Mutations in a nanobody against the CheW-like domain of CheA

The target was the CheW-like domain of the Salmonella typhimurium chemotaxis protein CheA: ILDGMSVRVAGEVFILPLNAVMESLQPREEDLHPLAGGERVLEVRGEYLPLVELWKVFDVDGAKTEATQGIVVILQSAGRRYALLVDQLIGQHQVVVKNLESNYRKVPGISAATILGDGSVALIVDVSALQGLNRE

The starting binder was a nanobody of 119 residues, numbered here sequentially and not by an antibody scheme: QVQLQESGGGLVQAGGSLRLSCAASGFNFSNSYMGWYRQAPGKEREFVAAIAIVGITLYADSVKGRFTISRDNAKNTVYLQMNSLKPEDTAVYYCAARGGTTSGGLGYWGQGTQVTVSS

Structure prediction before any mutation:
Amino acid sequence: ILDGMSVRVAGEVFILPLNAVMESLQPREEDLHPLAGGERVLEVRGEYLPLVELWKVFDVDGAKTEATQGIVVILQSAGRRYALLVDQLIGQHQVVVKNLESNYRKVPGISAATILGDGSVALIVDVSALQGLNRE
Amino acid sequence: QVQLQESGGGLVQAGGSLRLSCAASGFNFSNSYMGWYRQAPGKEREFVAAIAIVGITLYADSVKGRFTISRDNAKNTVYLQMNSLKPEDTAVYYCAARGGTTSGGLGYWGQGTQVTVSS
């Protein structure tokens, strides 16, 4: 059993382990700073956090690509923090990791899957792995 | 305006195969969550298989190794290849998609197609 925060990116629902979630906020343009290579950081109370855009990590069509129109979730894993951009927060709930036959192990950034109360399947994010996948 | 239409059901002998199709219209099908569900008489609807982002596929234990989900984005269609069918697979099969709700749930459902597996 895992306490999780469900988030939406376009037509997909992901689960973030709640113990990794520090806070959420709507980013402002003035707090987003570009780096060489096209990556960005988000300034939060004087600290600069790498911005990981979930729609880029998984090449998701139809997501909110403008950061200021989405929500940032501040995540902590292995003593490091980063900002994860999603379209929307859905809610918190307890999830039971299901023993589903799946190829998710071949997809970096996904650690498990679960069945939600409406019968749909949601993918559980590997928070530690996402930070290294922020490309483009 | 979103429509999902299943086809390909029918009567088949145990050990046989069927291929179900779900044609979608009225929304962008590409990389969307699409799932197959089934309901036998007197039972609750249950998850069968799903195809999700980046080609992730998921299957219920009861169909593992026998059913394969796939999709053709050019035809806006999702498929369920059902092999080695058993009488226990007899049910109405539904396809479903996320959308039509603010909670990110399954708001779009087809009308269903009957699969009957004779012993």

The site had a hydrophobic surface built from target Phe58, Leu100, Val107, Ile110, Ile115, Val121 and Leu123, with polar residues such as Arg8, Glu12, Asp61 and Asn103 nearby. The binder covered much of it with Ile53, Val54, Ile56 and Leu58 of CDR2, while its Tyr33, Tyr37 and Arg98 hydrogen-bonded to the target backbone. All structures and outcomes here were predicted by a model, and none was measured.

The first mutant had alanine in place of Leu58 and proline in place of Leu106, and the prediction was impaired binding. Ala58 still touched target Leu100 and Val121 but no longer reached Ser102. Proline has no backbone NH to donate, and the hydrogen bond from position 106 to target Asp118 disappeared. Either loss could have mattered, and the starting design stayed.

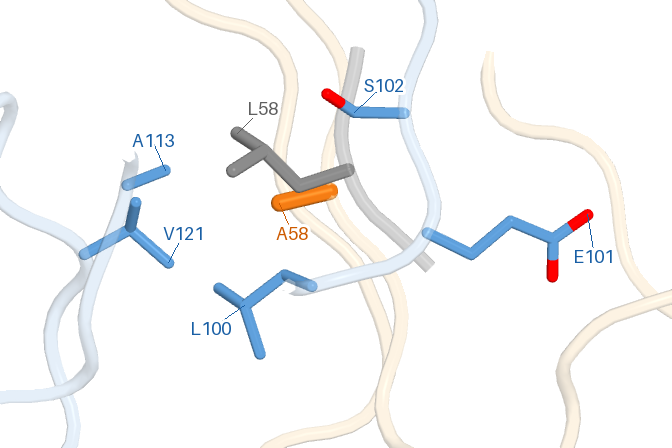
Alanine (orange) in place of binder Leu58 (gray), with target Leu100, Ser102 and Val121 in blue. In every panel, a dashed line is a polar contact in that particular model; the text counts only contacts that most of the models share.

When isoleucine went in place of Val54 and valine in place of Leu58, predicted affinity rose. Ile54 kept target Phe58 and exchanged Val107 for Ile110 and Leu123. Val58 held target Leu100 and Val121 while letting go of Ser102. Both residues stayed hydrophobic, which suggested a better fit of shape, though this pair alone could not show where. Both mutations were carried forward.

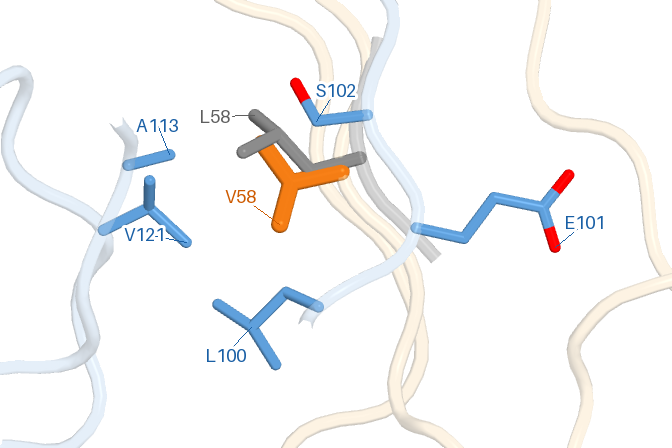
Valine in place of binder Leu58, beside target Leu100, Ser102 and Val121.

Compared with the best design so far, leucine in place of Val58 with serine in place of Gly100 probably reduced predicted affinity. Leu58 regained target Ser102, and the new serine grazed target Arg8 where glycine had made no steady contact. Binder Thr57, however, lost its backbone pairing with target Asn103, perhaps displaced by its larger neighbor. Neither mutation was kept.

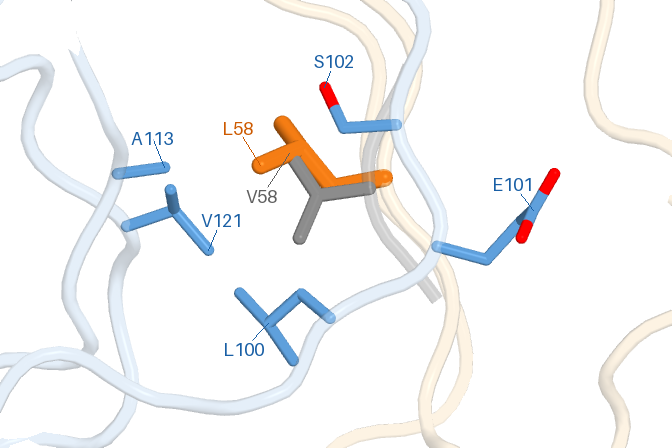
Leucine in place of binder Val58, beside target Leu100, Ser102 and Val121.

According to the model, phenylalanine in place of Ala52 with leucine in place of Val58 diminished binding. Ala52 had only brushed target Glu12 and Leu123, whereas the ring lay against both and against Val121. Position 58 lost target Val121, and binder Phe47 and Ile54 lost target Ile115 and Ile110, respectively. The added bulk may have made its contacts at its neighbors' expense.

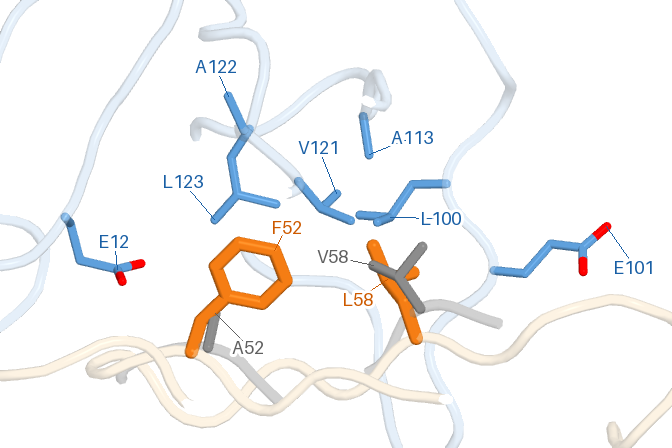
Phenylalanine in place of binder Ala52 and leucine in place of Val58, with target Glu12, Leu100, Val121 and Leu123.

Predicted affinity with leucine in place of Arg98 and tyrosine in place of Thr102 was severely compromised. Arg98 had hydrogen-bonded to target Ser120 and the backbone of Gly11 and Val121. Leucine's side chain cannot make such bonds, and it merely rested on target Gly119. Tyr102 reached target Ile90, His93, Leu116 and Asp118, but the binder shifted and its Tyr37 came away from target Gly119. The new contacts apparently could not replace the polar anchoring.

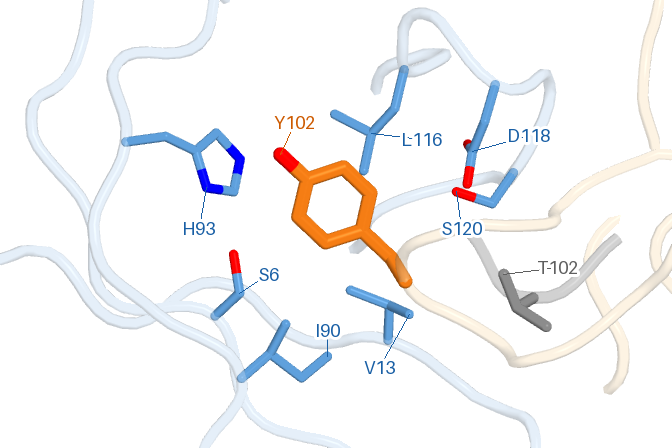
Tyrosine in place of binder Thr102 near target Ile90, His93 and Leu116, with the old binder laid onto the new pose.

Glycine in place of Asn31 with tyrosine in place of Thr102 was a predicted wash. Gly31 gave up contact with target Asp61 for a backbone hydrogen bond to Gly11. Tyr102 lay on target Ile90, while binder Thr57 traded its bonds to target Ser102 and Asn103 for one to Tyr104. The tyrosine being tolerated here pointed to the loss of Arg98 as the previous mutant's main problem. The best design so far was unchanged.

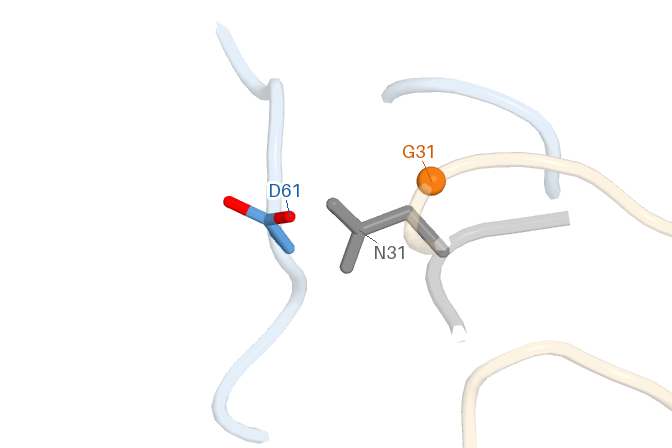
Glycine in place of binder Asn31, beside target Asp61.

With leucine in place of Val58 and isoleucine in place of Ser103, computed affinity fell. Leu58 kept target Val121 but moved from Leu100 to Ile115. Ile103 met target Gln88, where serine had only skimmed Ile90. Binder Ile53 and Ile56 lost target Val60 and Tyr104, respectively, so disturbed CDR2 packing was a plausible cause.

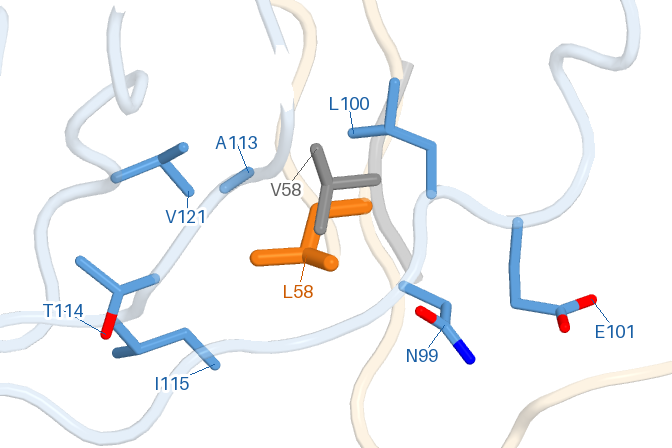
Leucine in place of binder Val58, among target Leu100, Ile115 and Val121.

The model indicated weaker binding for aspartate in place of Gly55 with leucine in place of Val58. The backbone of Gly55 had hydrogen-bonded to target Asn103, which aspartate hardly reached, and Leu58 exchanged target Leu100 for Ser102. A salt bridge from binder Arg98 to target Glu12 did not compensate. Glycine may allow a backbone shape that suits this turn, but the leucine could equally have been responsible.

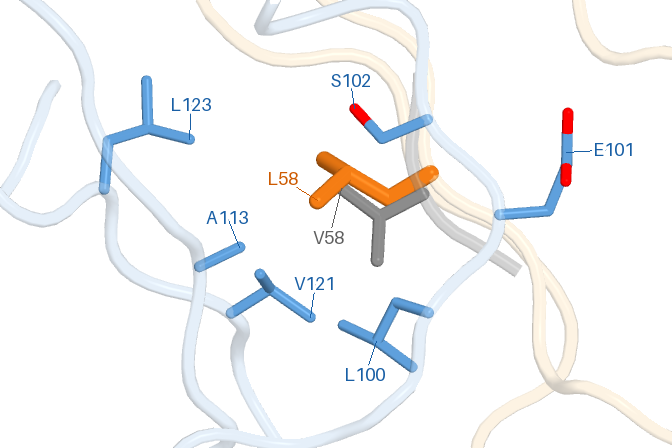
Leucine in place of binder Val58, near target Leu100, Ser102 and Val121.

Serine in place of Asn31 with leucine in place of Ile56 was expected to have little effect on binding. Ser31 touched target Asp61 as asparagine had. Leu56 retained target Tyr104, Val107 and Leu123, though both it and binder Ile54 lost Ile110. A similar hydrophobic side chain seemed sufficient at position 56, but neither mutation was adopted.

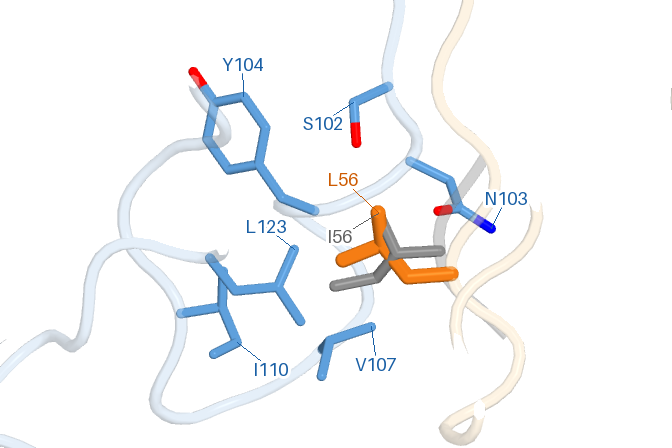
Leucine in place of binder Ile56, with target Tyr104, Val107, Ile110 and Leu123.

Modelled affinity with valine in place of Ile54 was essentially unaltered. Valine returned to target Phe58 and Val107, leaving Ile110 and Leu123, and binder Ile53 picked up target Phe14, Phe58 and Leu123. This mutant differed from the start only by Val58, so that residue appeared to account for most of the earlier gain. Ile54 stayed in the design.

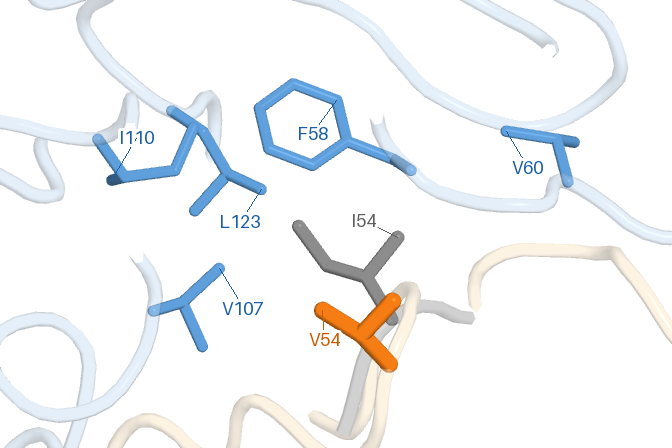
Valine in place of binder Ile54, with target Phe58, Val107, Ile110 and Leu123.

Glycine in place of Asn31, on its own, was a slight predicted improvement. Asparagine had rested against target Asp61, while glycine only grazed Asp61 and Gly11. The neighboring binder Ser30 now hydrogen-bonded to that aspartate, possibly because removing the side chain gave it room, and binder Val58 gained target Ala113. Gly31 was carried forward.

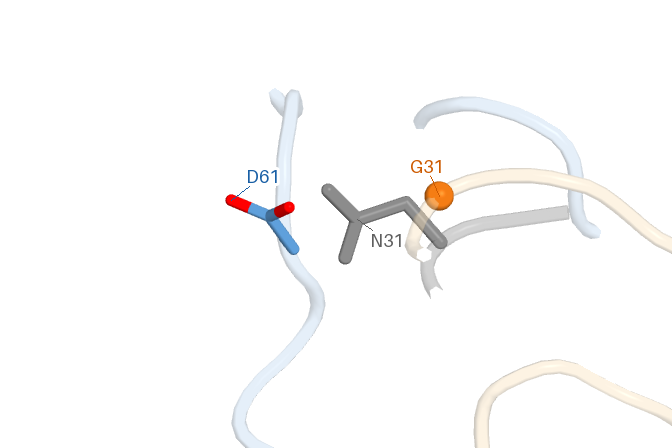
Glycine in place of binder Asn31, next to target Asp61.

When asparagine went in place of both Gly31 and Val58, predicted affinity fell sharply. Asn31 returned to target Asp61, and binder Ser30 lost its bond there. Asn58 hydrogen-bonded to target Ser102, but it lost Ala113 and set a polar amide against Leu100 and Val121. Since the change at 31 only undid a slight gain, most of the damage probably came from position 58, where an amide would shed water to sit among hydrocarbon side chains.

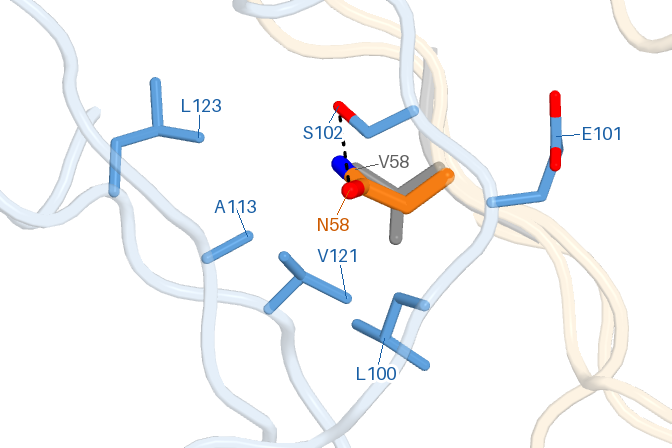
Asparagine in place of binder Val58, with target Leu100, Ser102, Ala113 and Val121.

Histidine in place of Gly55 with leucine in place of Val58 was predicted to reduce affinity relative to the best design so far. His55 made a backbone hydrogen bond to target Asn103, which glycine only brushed in this design, but binder Thr57 lost its own backbone pairing there. Leu58 gave up target Leu100 and Ala113 for Ser102. The leucine again made it hard to judge the mutation that accompanied it.

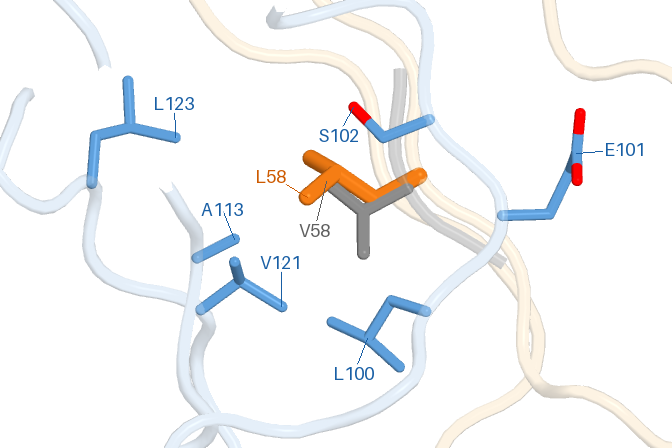
Leucine in place of binder Val58, with target Leu100, Ser102, Ala113 and Val121.

By the model's account, threonine in place of Gly99 with alanine in place of Gly100 enhanced binding. Neither glycine had held a steady contact. Now the Thr99 backbone hydrogen-bonded to target Arg8, and Ala100 sat against target Ala10. Binder Arg98 also drew close to target Arg8 despite their like charges, and binder Thr57 lost backbone bonds to target Ser102 and Asn103. Replacing flexible glycines may have steadied CDR3 along this edge of the site. Both mutations were carried forward, their separate contributions unknown.

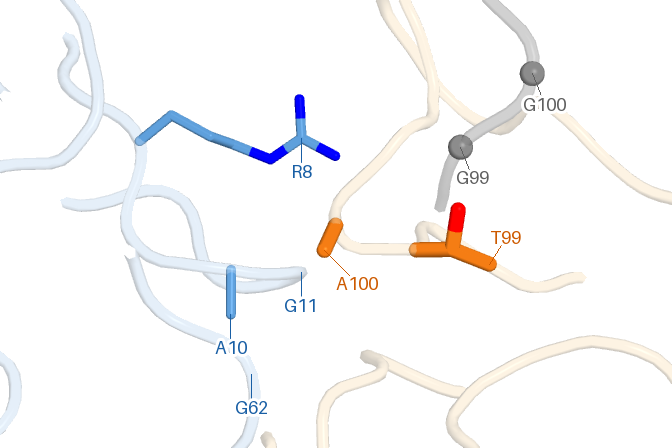
Threonine and alanine in place of binder Gly99 and Gly100 near target Arg8 and Ala10, with the old binder laid onto the new pose.

Computed affinity with asparagine in place of Ile56 and glutamine in place of Thr99 was badly compromised. The model could not place this binder with confidence, so there were no new contacts to interpret. Ile56 had covered target Val107, Ile110 and Leu123, and a polar residue would plausibly suit that patch poorly. An effect of replacing Thr99, which had bonded to target Arg8, could not be excluded.

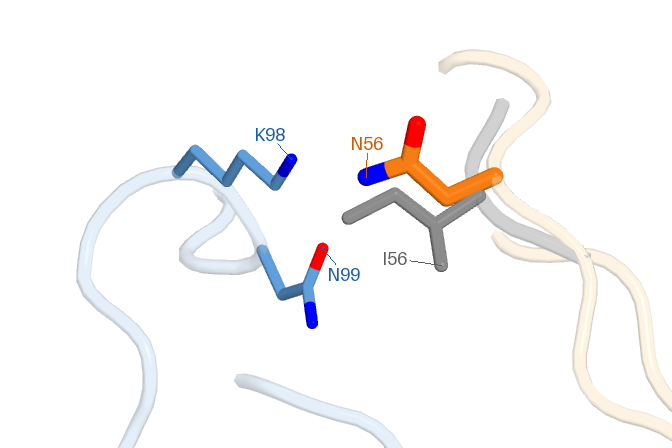
Asparagine in place of binder Ile56, with target Lys98 and Asn99 and the old binder laid onto the new pose.

Histidine in place of Arg98 was a predicted impairment. Histidine kept the hydrogen bond to target Gly11 but lost those to Ser120 and Val121, along with the packing against Arg8 and Val13. Binder Thr99 and Thr102 also lost their backbone bonds to target Arg8. This single mutation suggested that arginine's length and spread of hydrogen-bond donors were needed to bridge the two target strands. Arg98 stayed.

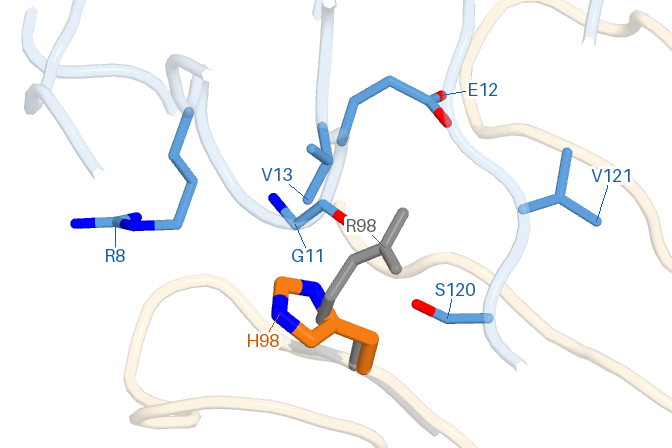
Histidine in place of binder Arg98, with target Arg8, Gly11, Val13, Ser120 and Val121.

With threonine in place of Asn28 and serine in place of Ala100, predicted affinity held. Position 28 remained at the fringe, just touching target Asp61, and serine lay on target Ala10 as alanine had. Binder Thr57 recovered its backbone bonds to target Ser102 and Asn103 without evident benefit. Neither mutation was kept.

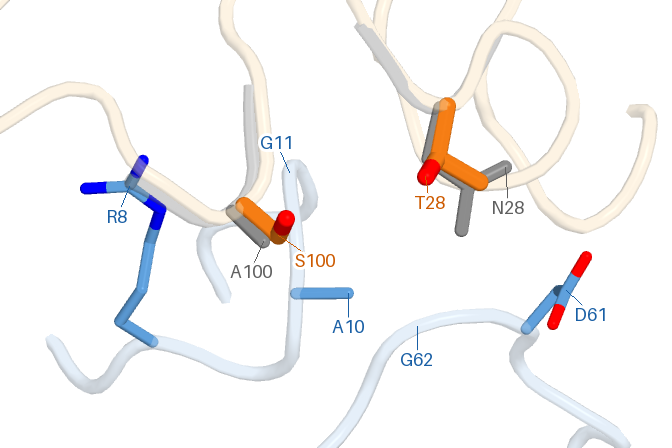
Threonine in place of binder Asn28 and serine in place of Ala100, with target Arg8, Ala10 and Asp61.

The best design overall carried Gly31, Ile54, Val58, Thr99 and Ala100, and was predicted to bind far better than the start, with a confidently modelled interface: QVQLQESGGGLVQAGGSLRLSCAASGFNFSGSYMGWYRQAPGKEREFVAAIAIIGITVYADSVKGRFTISRDNAKNTVYLQMNSLKPEDTAVYYCAARTATTSGGLGYWGQGTQVTVSS

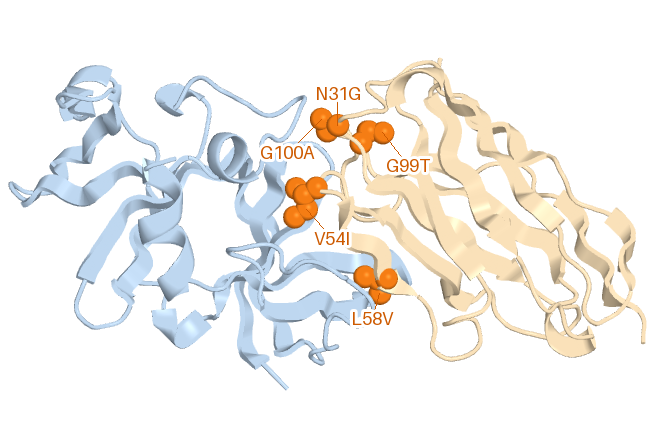
The final complex, with the target pale blue, the binder pale orange and the side chains that differ from the start as orange spheres.

The predictions favored a binder that laid compact hydrophobic CDR2 side chains on the target's nonpolar surface. Valine was the preferred residue at binder position 58, against target Val121. Every mutant with alanine, leucine or asparagine there fared worse or probably worse, although each carried a second mutation. Binder position 54 accepted valine or isoleucine against target Phe58, and position 56 accepted isoleucine or leucine against target Val107 and Leu123.

On the polar side, they favored arginine at binder position 98, linking target Gly11 to Ser120 and Val121. Next to it they favored threonine at 99 together with a small residue, alanine or serine, at 100, facing target Arg8 and Ala10. Glycine at binder position 31 helped slightly. Binder Tyr33, Tyr37 and Phe47 contacted the target in both the starting and final designs, but were never varied.

The changes to avoid, on these predictions, were replacing binder Arg98 and, less directly shown, putting polar residues at 56 or 58. An aromatic ring at 52, proline at 106 and substitutes for Gly55 remained suspect but were never tested alone. Extra contacts were an unreliable guide, since several mutants gained them and still lost predicted affinity.